The antibody Fv covers a helical, largely acidic surface of a bacterial putative pterin-4-alpha-carbinolamine dehydratase, along with a loop near the target's N-terminus. All structures and binding outcomes here are computed, and none comes from an assay.

Target: MSNLSDKKCIPCHDKSIRPLSSDKVSELLTEVRGWSIVPGGQKIEKQWIVKDFVTAVKFLNEITDVAEEEGHHPDILIENFNHVKVMFYTHNVGGLTENDFIMAAKVDKLFLWNR

Starting Fv, numbered sequentially along each chain: VH: EVQLQESGPSLVKPSQTLSLTCSVTGDGITIYALSWIRKFPGNKLEYMGYILYDGSTTYHPSLKSRISITRDTSKNQHYLQLSSVTTEDTATYYCANYRGIYWGEGTLVTVSA VL: DIVLTQSPATLSVTPGDSVSLSCRASQSIIFYLHWYQQKSHESPRLLIKYADILQSGIPSRFSGSGSGTDFTLSINSVETEDFGMYFCQQRKSNPRTFGGGTKLEIK

Folding the sequences together gives this model.
Amino acid sequence: MSNLSDKKCIPCHDKSIRPLSSDKVSELLTEVRGWSIVPGGQKIEKQWIVKDFVTAVKFLNEITDVAEEEGHHPDILIENFNHVKVMFYTHNVGGLTENDFIMAAKVDKLFLWNR
Amino acid sequence: EVQLQESGPSLVKPSQTLSLTCSVTGDGITIYALSWIRKFPGNKLEYMGYILYDGSTTYHPSLKSRISITRDTSKNQHYLQLSSVTTEDTATYYCANYRGIYWGEGTLVTVSA
Amino acid sequence: DIVLTQSPATLSVTPGDSVSLSCRASQSIIFYLHWYQQKSHESPRLLIKYADILQSGIPSRFSGSGSGTDFTLSINSVETEDFGMYFCQQRKSNPRTFGGGTKLEIK
């Protein structure tokens, strides 16, 4: 089984990038546990509850490092001081691409290793 | 698995330009964001600068007039140029991904007349 | 530039000892402090991110603590493979800077 977290994002300027079909989205969603489709079908999201606000901010910084390295950036929300929500979508195509699922897998790997 | 390797001349004369290549290999992994770090005699490390996914660069202020970090993503290679070198630029040069997880083996460059 | 001062410069210990290495910043870096290990003839290895987050694959005997200006790397029960240089690095401000290092050596 190919591991999504080991794949690389396609550069955002690549003209071959197209939105995934709903069938492909459903397939990839099975590979990223705990991520769900945001109402409207154009984004995926996941939430974590962490120890405290500083932990949430450190998690955000780790996500930032991955996003800057891959060139594919999330929407991130910290609310109720320790609730972290992360959303991915591909703005250039107005929907979801494999990049969004690759990033989701990489973010999951950060949390697993950091408790 | 990603591997990084620095290459270039091991000896450079003062006033010349030091040119190094960082080659990235591994199963389908392209690195867009990469840093250059050097280690001087005496075990002092200097973070020289980095290039990000969009090609933007950030350089150590003391090097800004002499340094250039570039890349060719189609070859999965990154380049360091340091102009007008002196003996004080003698160091082991490393490339590392932006997150600092994958490092090259390092290459010793000696600047000597 | 933010100066990082590491102490002691050299720490001589016997395998099995527990040790703490200090890194002090010239101004607050909040928690933007990483720790690296560099063994003889090897490349640096990332140990700790953001003061206290253990990098994937690093043994749990390593831990980090601190915030602001004072930071500590702790090694619980030093093993023979742990001897080498340890560097702190700040990434709050550009230029990013390293400390001068602590050499961990066998007594």
């Amino acid at each position: 089984m190919s591991n999504l977290s080991d794949k690389k994002c396609i550069p955002c300027h690549d003209k071959s990038i197209r939105p995934l079909s709903s069938d492909k989205v459903s397939e990839l969603l099975t590979e990223v546990r705990g991520w769900s489709i945001v109402p409207g079908g154009q984004k995926i999201e996941k939430q974590w509850i962490v120890k405290d606000f500083v932990t949430a901010v450190k998690f955000l910084n780790e996500i930032t490092d991955v996003a800057e390295e891959e060139g594919h950036h999330p929407d991130i929300l910290i609310e109720n001081f320790n609730h972290v929500k992360v959303m991915f979508y591909t703005h250039n195509v107005g929907g979801l691409t494999e990049n969004d699922f690759i990033m989701a897998a990489k973010v999951d790997k950060l949390f697993l290793w950091n408790r | 698995e990603v591997q990084l390797q620095e290459s270039g001349p091991s000896l450079v004369k003062p006033s010349q330009t030091l040119s190094l290549t960082c080659s990235v290999t591994g199963d389908g992994i392209t690195i867009y964001a990469l840093s250059w770090i050097r280690k001087f005699p005496g075990n002092k490390l200097e973070y020289m600068g980095y290039i990000l996914y969009d090609g933007s660069t950030t350089y150590h202020p003391s090097l800004k007039s002499r340094i250039s970090i570039t890349r060719d993503t189609s070859k999965n290679q990154h380049y360091l140029q340091l102009s007008s070198v002196t003996t004080e630029d003698t160091a082991t040069y490393y490339c590392a991904n932006y997150r600092g997880i994958y490092w090259g083996e390092g290459t010793l460059v000696t600047v000597s007349a | 530039d933010i100066v990082l001062t590491q102490s002691p410069a050299t720490l001589s210990v016997t395998p099995g000892d527990s040790v703490s290495l200090s890194c002090r910043a010239s101004q607050s870096i909040i928690f933007y402090l990483h720790w690296y290990q560099q063994k003889s003839h090897e490349s640096p290895r990332l140990l700790i991110k953001y003061a206290d987050i253990l990098q994937s694959g690093i043994p749990s005997r390593f831990s980090g603590s601190g915030s602001g200006t004072d930071f500590t790397l702790s090694i619980n029960s030093v093993e023979t493979e742990d001897f080498g240089m340890y560097f702190c690095q700040q990434r709050k401000s550009n230029p990013r800077t390293f400390g001068g290092g602590t050499k961990l050596e066998i007594k």

The first step combines heavy-chain Y53→L + light-chain Y50→F. Y53 rests against target E68, G71 and H73, while Y50 lies over target K58, N61 and E62 and hydrogen-bonds to D65. The result is a large predicted loss. No reliable complex emerges, so neither substitution can be singled out.

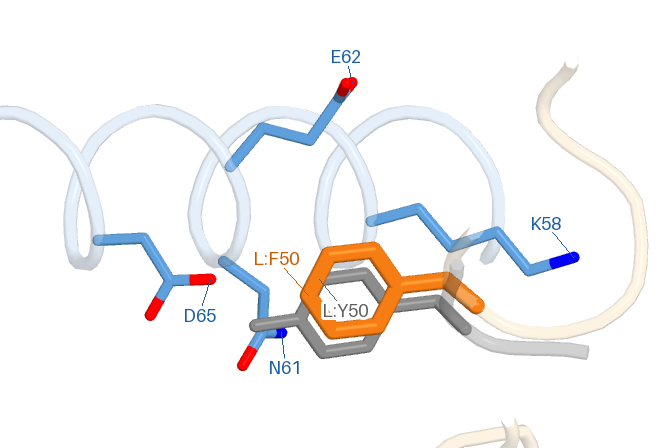
Light-chain Y50→F beside target K58, N61, E62 and D65, with the old side chain gray, the new one orange and the target blue. Each close-up shows one of several predicted models, with close polar atoms joined by dashes; the description keeps to bonds found in a majority of the models.

Heavy-chain A33→E + N97→K + light-chain K49→N alters two neighbours of target E69 and the lysine that pairs with target E62. Predicted binding falls sharply, leaving no dependable pose. Placing an acid beside E69 while removing a salt bridge may be responsible.

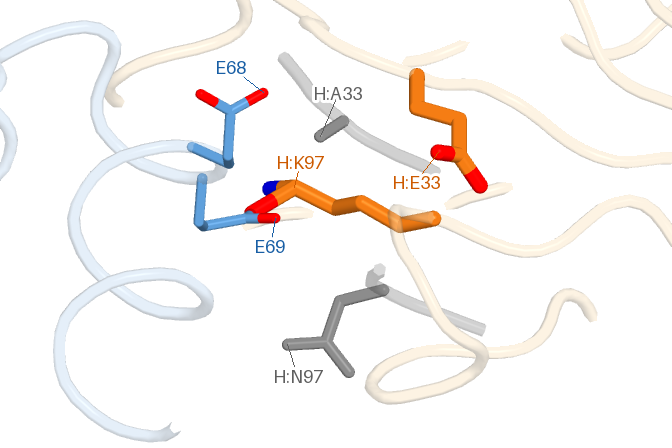
Heavy-chain A33→E + N97→K near target E68 and E69.

Next comes heavy-chain Y53→R + R99→H + light-chain D52→Y + I53→L. R99 and D52 form salt bridges with target E69 and K58, respectively, and the other two residues supply packing. This is another large predicted loss without a credible pose, plausibly because those charge pairs are given up.

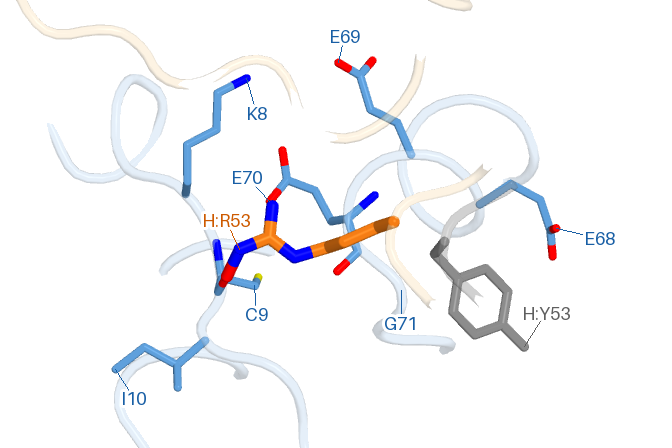
Heavy-chain Y53→R among target K8 to I10 and E68 to G71.

Heavy-chain I29→E + Y98→R replaces residues that only graze the target, near D6 and D65 respectively. A predicted loss follows. R98 gains a salt bridge to target D65, so the contacts do not explain the decline.

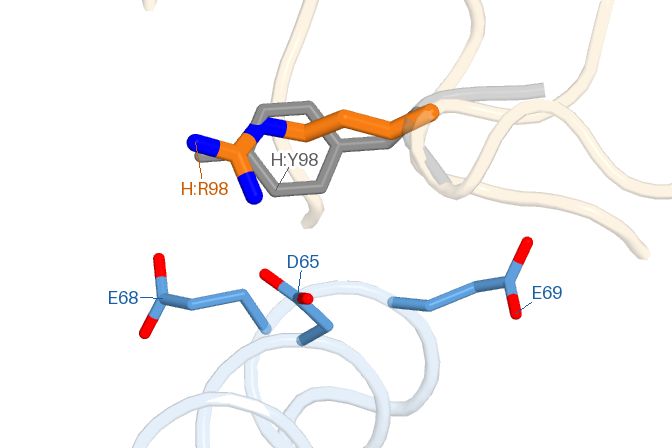
Heavy-chain Y98→R near target D65, E68 and E69.

In heavy-chain Y32→E + light-chain Y32→F, the first tyrosine leans on target P11 and the second hydrogen-bonds to target N61. The prediction is essentially unchanged, and the starting design remains the parent. E32 pairs with target K8, while F32 keeps its packing without the hydrogen bond, so the effects may cancel or both be small.

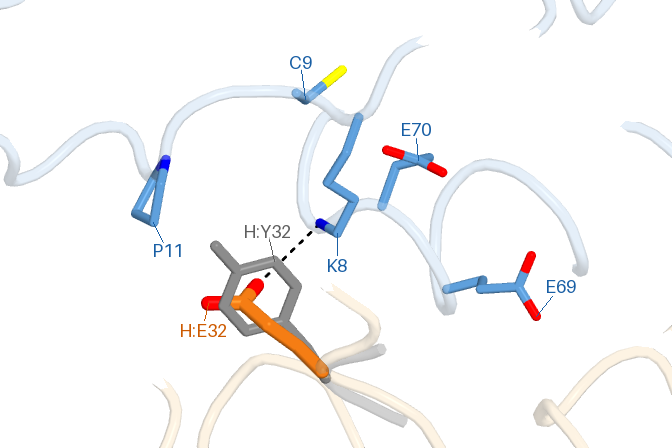
Heavy-chain Y32→E near target K8, P11 and E70.

Heavy-chain I29→P + Y32→S + Y53→N changes the isoleucine skimming target D6 and the tyrosines against target P11 and E68. A predicted gain makes this the parent. P29 meets target D6, S32 hydrogen-bonds to target E70, and N53 bonds to the target backbone at C9, E69 and E70. Heavy-chain T30 also engages the D6 backbone, although heavy-chain N97 releases E69. Smaller polar side chains probably let these loops approach the target's main chain.

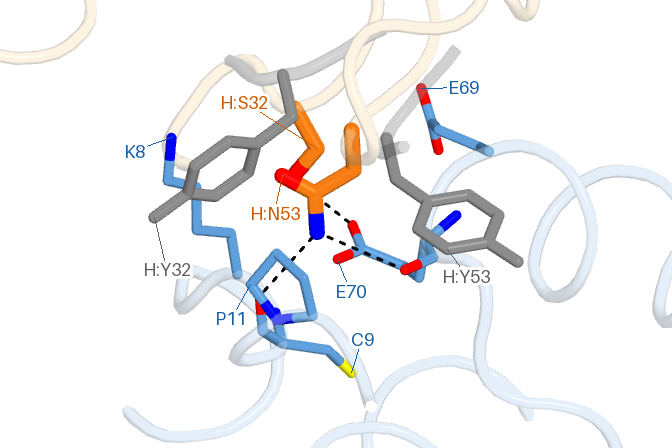
Heavy-chain Y32→S + Y53→N near target C9, E69 and E70, with the old binder laid onto the new pose.

Heavy-chain G28→N + L52→Y + N53→Q involves a glycine brushing target D6, a leucine against target E68 and the backbone-binding asparagine. The outcome is a predicted loss. Q53 touches target E70 and G71 without the former hydrogen bonds, and heavy-chain T30 and S32 lose theirs too. Glutamine may be too long for this network.

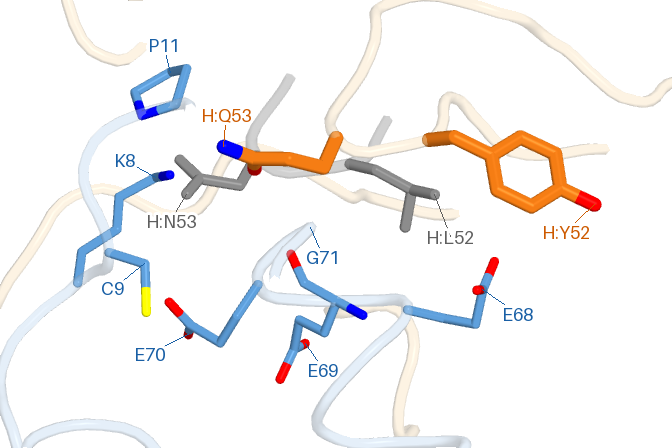
Heavy-chain L52→Y + N53→Q near target C9 and E68 to G71.

In heavy-chain T30→S + light-chain Y50→W, the threonine holds the backbone of target D6, and the tyrosine spans the target helix from K58 to D65. The pair yields a predicted gain and is carried forward. S30 preserves the threonine's contacts. W50 lies against D65 and hydrogen-bonds to target E62, which light-chain K49 now also presses against. Fuller coverage of the helix may contribute.

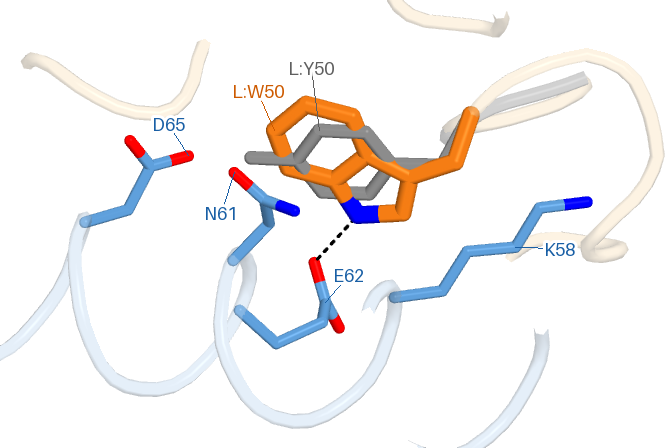
Light-chain Y50→W beside target K58, N61, E62 and D65.

Heavy-chain G28→S + N97→Q + light-chain W50→F changes the glycine near target D6, an asparagine now without a steady partner, and the tryptophan on the helix. The predicted loss is large, and no trustworthy pose is available to explain it.

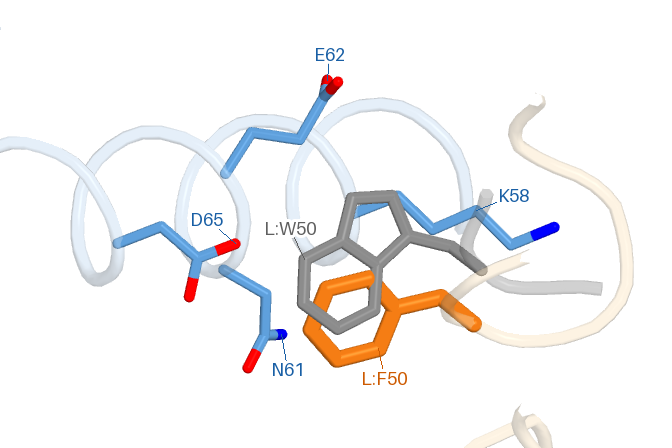
Light-chain W50→F beside target K58, N61, E62 and D65.

Light-chain Y32→F + R91→K concerns a hydrogen bond to target N61 and a salt bridge to target D65. Predicted binding holds about level, and the parent stays. F32 still contacts N61 and K91 keeps the bridge, suggesting that the tyrosine hydroxyl adds little.

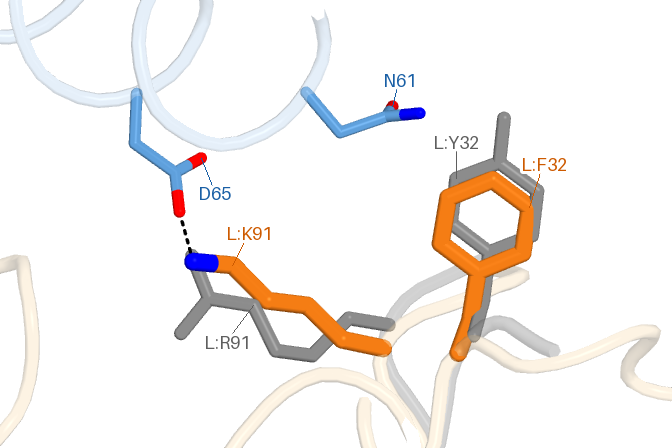
Light-chain Y32→F + R91→K with target N61 and D65.

Heavy-chain N97→Q + light-chain W50→F again replaces the unpartnered asparagine and the tryptophan bonded to target E62. This brings a predicted gain and a new parent. Q97 hydrogen-bonds to target E69, probably thanks to its longer reach, while F50 sits against target N61 and E62. The earlier triple substitution differs only by heavy-chain G28→S, which therefore accounts for its loss. Glycine may permit a loop shape that serine disfavors.

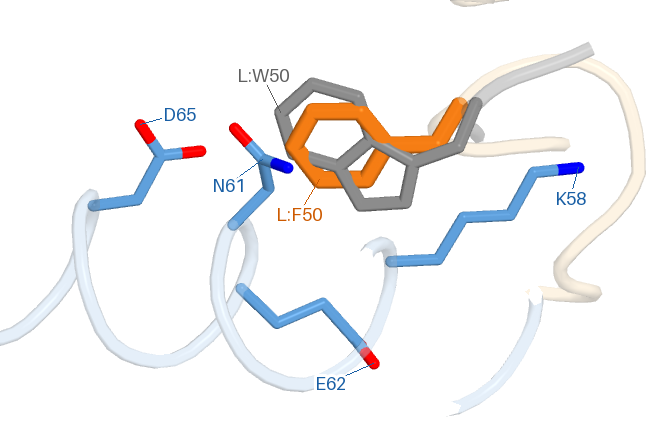
Light-chain W50→F with target K58, N61, E62 and D65.

Heavy-chain L34→V + D54→S + light-chain Q55→E + R91→K acts mostly at the margins. L34 and Q55 have no stable target contact, D54 grazes target P11 and H13, and R91 pairs with target D65. All four substitutions are kept after a predicted gain. K91 retains the bridge, the other three stay clear of the target, and heavy-chain L52 regains a contact with target E68 lost in the preceding step. The cause may be indirect, and the contacts do not settle it.

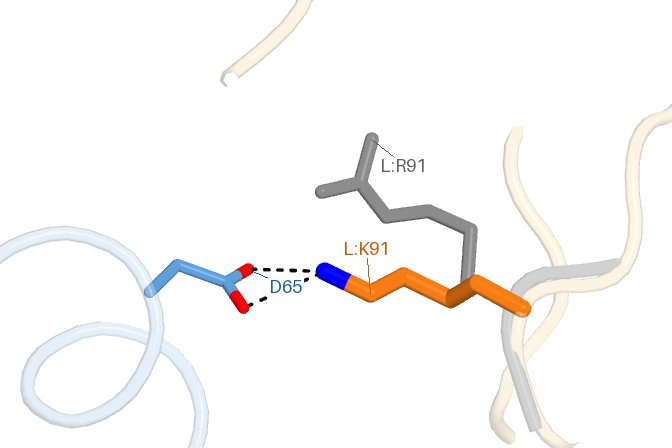
Light-chain R91→K beside target D65.

Heavy-chain S32→Y + N53→Y restores the original tyrosines in place of residues bonded to target E70 and the nearby backbone. A large predicted loss results. Y32 scarcely reaches the target, Y53 merely rests on target E70 and G71, and heavy-chain P29 and S30 let go of target D6. The rings appear to prop the loops away from the surface.

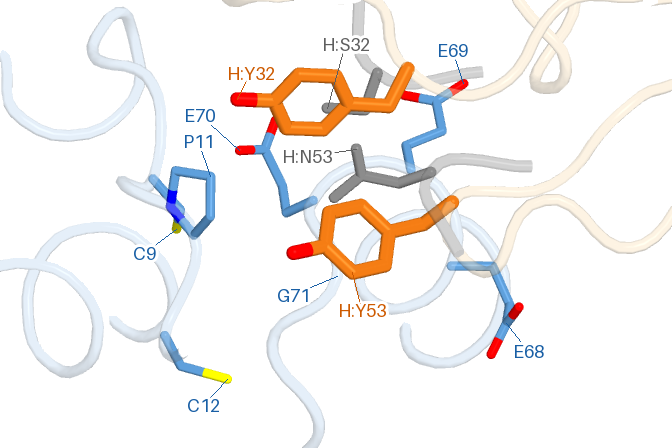
Heavy-chain S32→Y + N53→Y near target C9, P11 and E70, with the old binder laid onto the new pose.

Heavy-chain S32→E + L52→D + light-chain D52→F replaces the partners of target E70, E68 and K58, respectively. The model gives a large predicted loss and no convincing complex. Repulsion between acids and removal of the K58 salt bridge are both plausible causes.

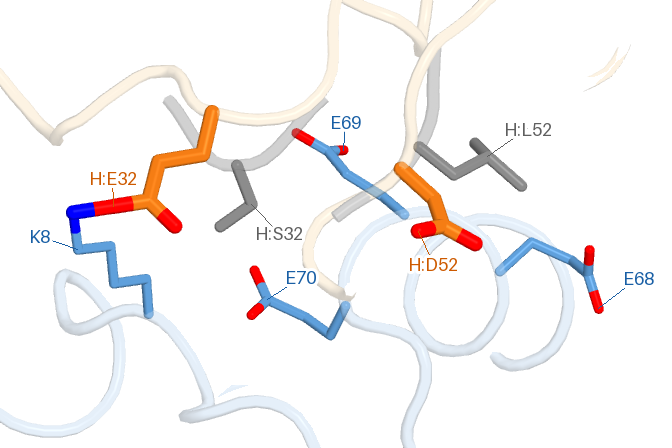
Heavy-chain S32→E + L52→D near target K8 and E68 to E70.

Heavy-chain L52→D + light-chain Y32→R exchanges the leucine on target E68 and the tyrosine on target N61. Here too the predicted loss is large. R32 bonds to N61 and pairs with target D65, but the new aspartate hardly meets E68, and heavy-chain N53 loses its backbone bond to target E69. Repulsion near E68 would fit both designs containing L52→D, though neither isolates it.

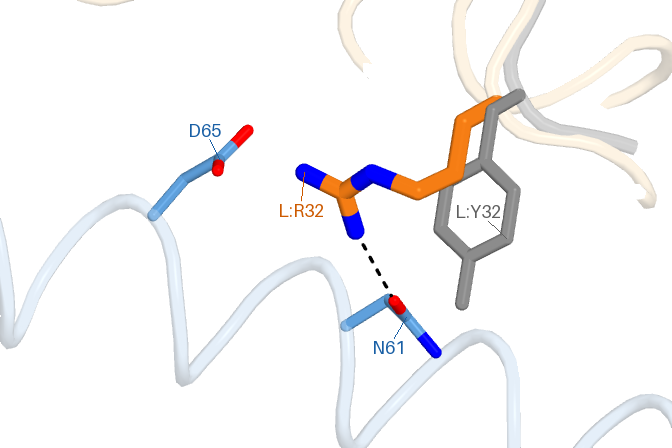
Light-chain Y32→R with target N61 and D65.

The best design, a large predicted gain over the start, carries heavy-chain I29→P + T30→S + Y32→S + L34→V + Y53→N + D54→S + N97→Q and light-chain Y50→F + Q55→E + R91→K.

Its sequence: VH: EVQLQESGPSLVKPSQTLSLTCSVTGDGPSISAVSWIRKFPGNKLEYMGYILNSGSTTYHPSLKSRISITRDTSKNQHYLQLSSVTTEDTATYYCAQYRGIYWGEGTLVTVSA VL: DIVLTQSPATLSVTPGDSVSLSCRASQSIIFYLHWYQQKSHESPRLLIKFADILESGIPSRFSGSGSGTDFTLSINSVETEDFGMYFCQQKKSNPRTFGGGTKLEIK

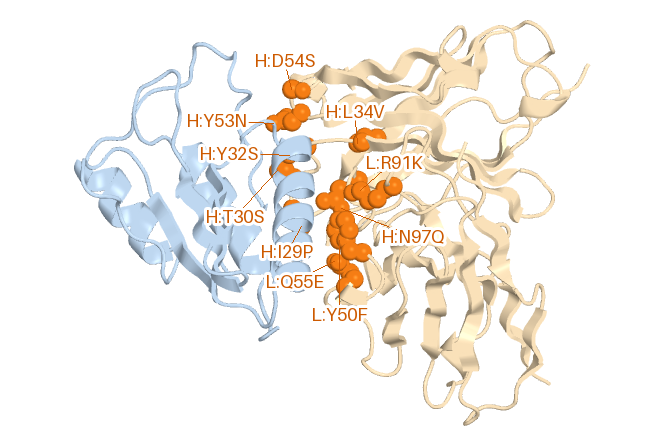
The final complex, with the target pale blue, the binder pale orange and the side chains that differ from the start as orange spheres.

For this target, the predictions favor compact polar residues at heavy-chain 30, 32 and 53, where they hydrogen-bond to target D6, C9, E69 and E70, with glycine and proline at heavy-chain 28 and 29. Along the helix they favor complementary charges: heavy-chain R99 opposite target E69, and light-chain K49, D52 and K91 opposite target E62, K58 and D65. Heavy-chain Q97 adds a neutral hydrogen bond, while heavy-chain L52 and aromatic rings at light-chain 31, 32 and 50 provide packing.

The predictions disfavor replacing heavy-chain G28, placing tyrosines together at heavy-chain 32 and 53, adding acids at heavy-chain 33 or 52, and giving up established salt bridges. Most of these preferences are inferred from substitutions made in groups.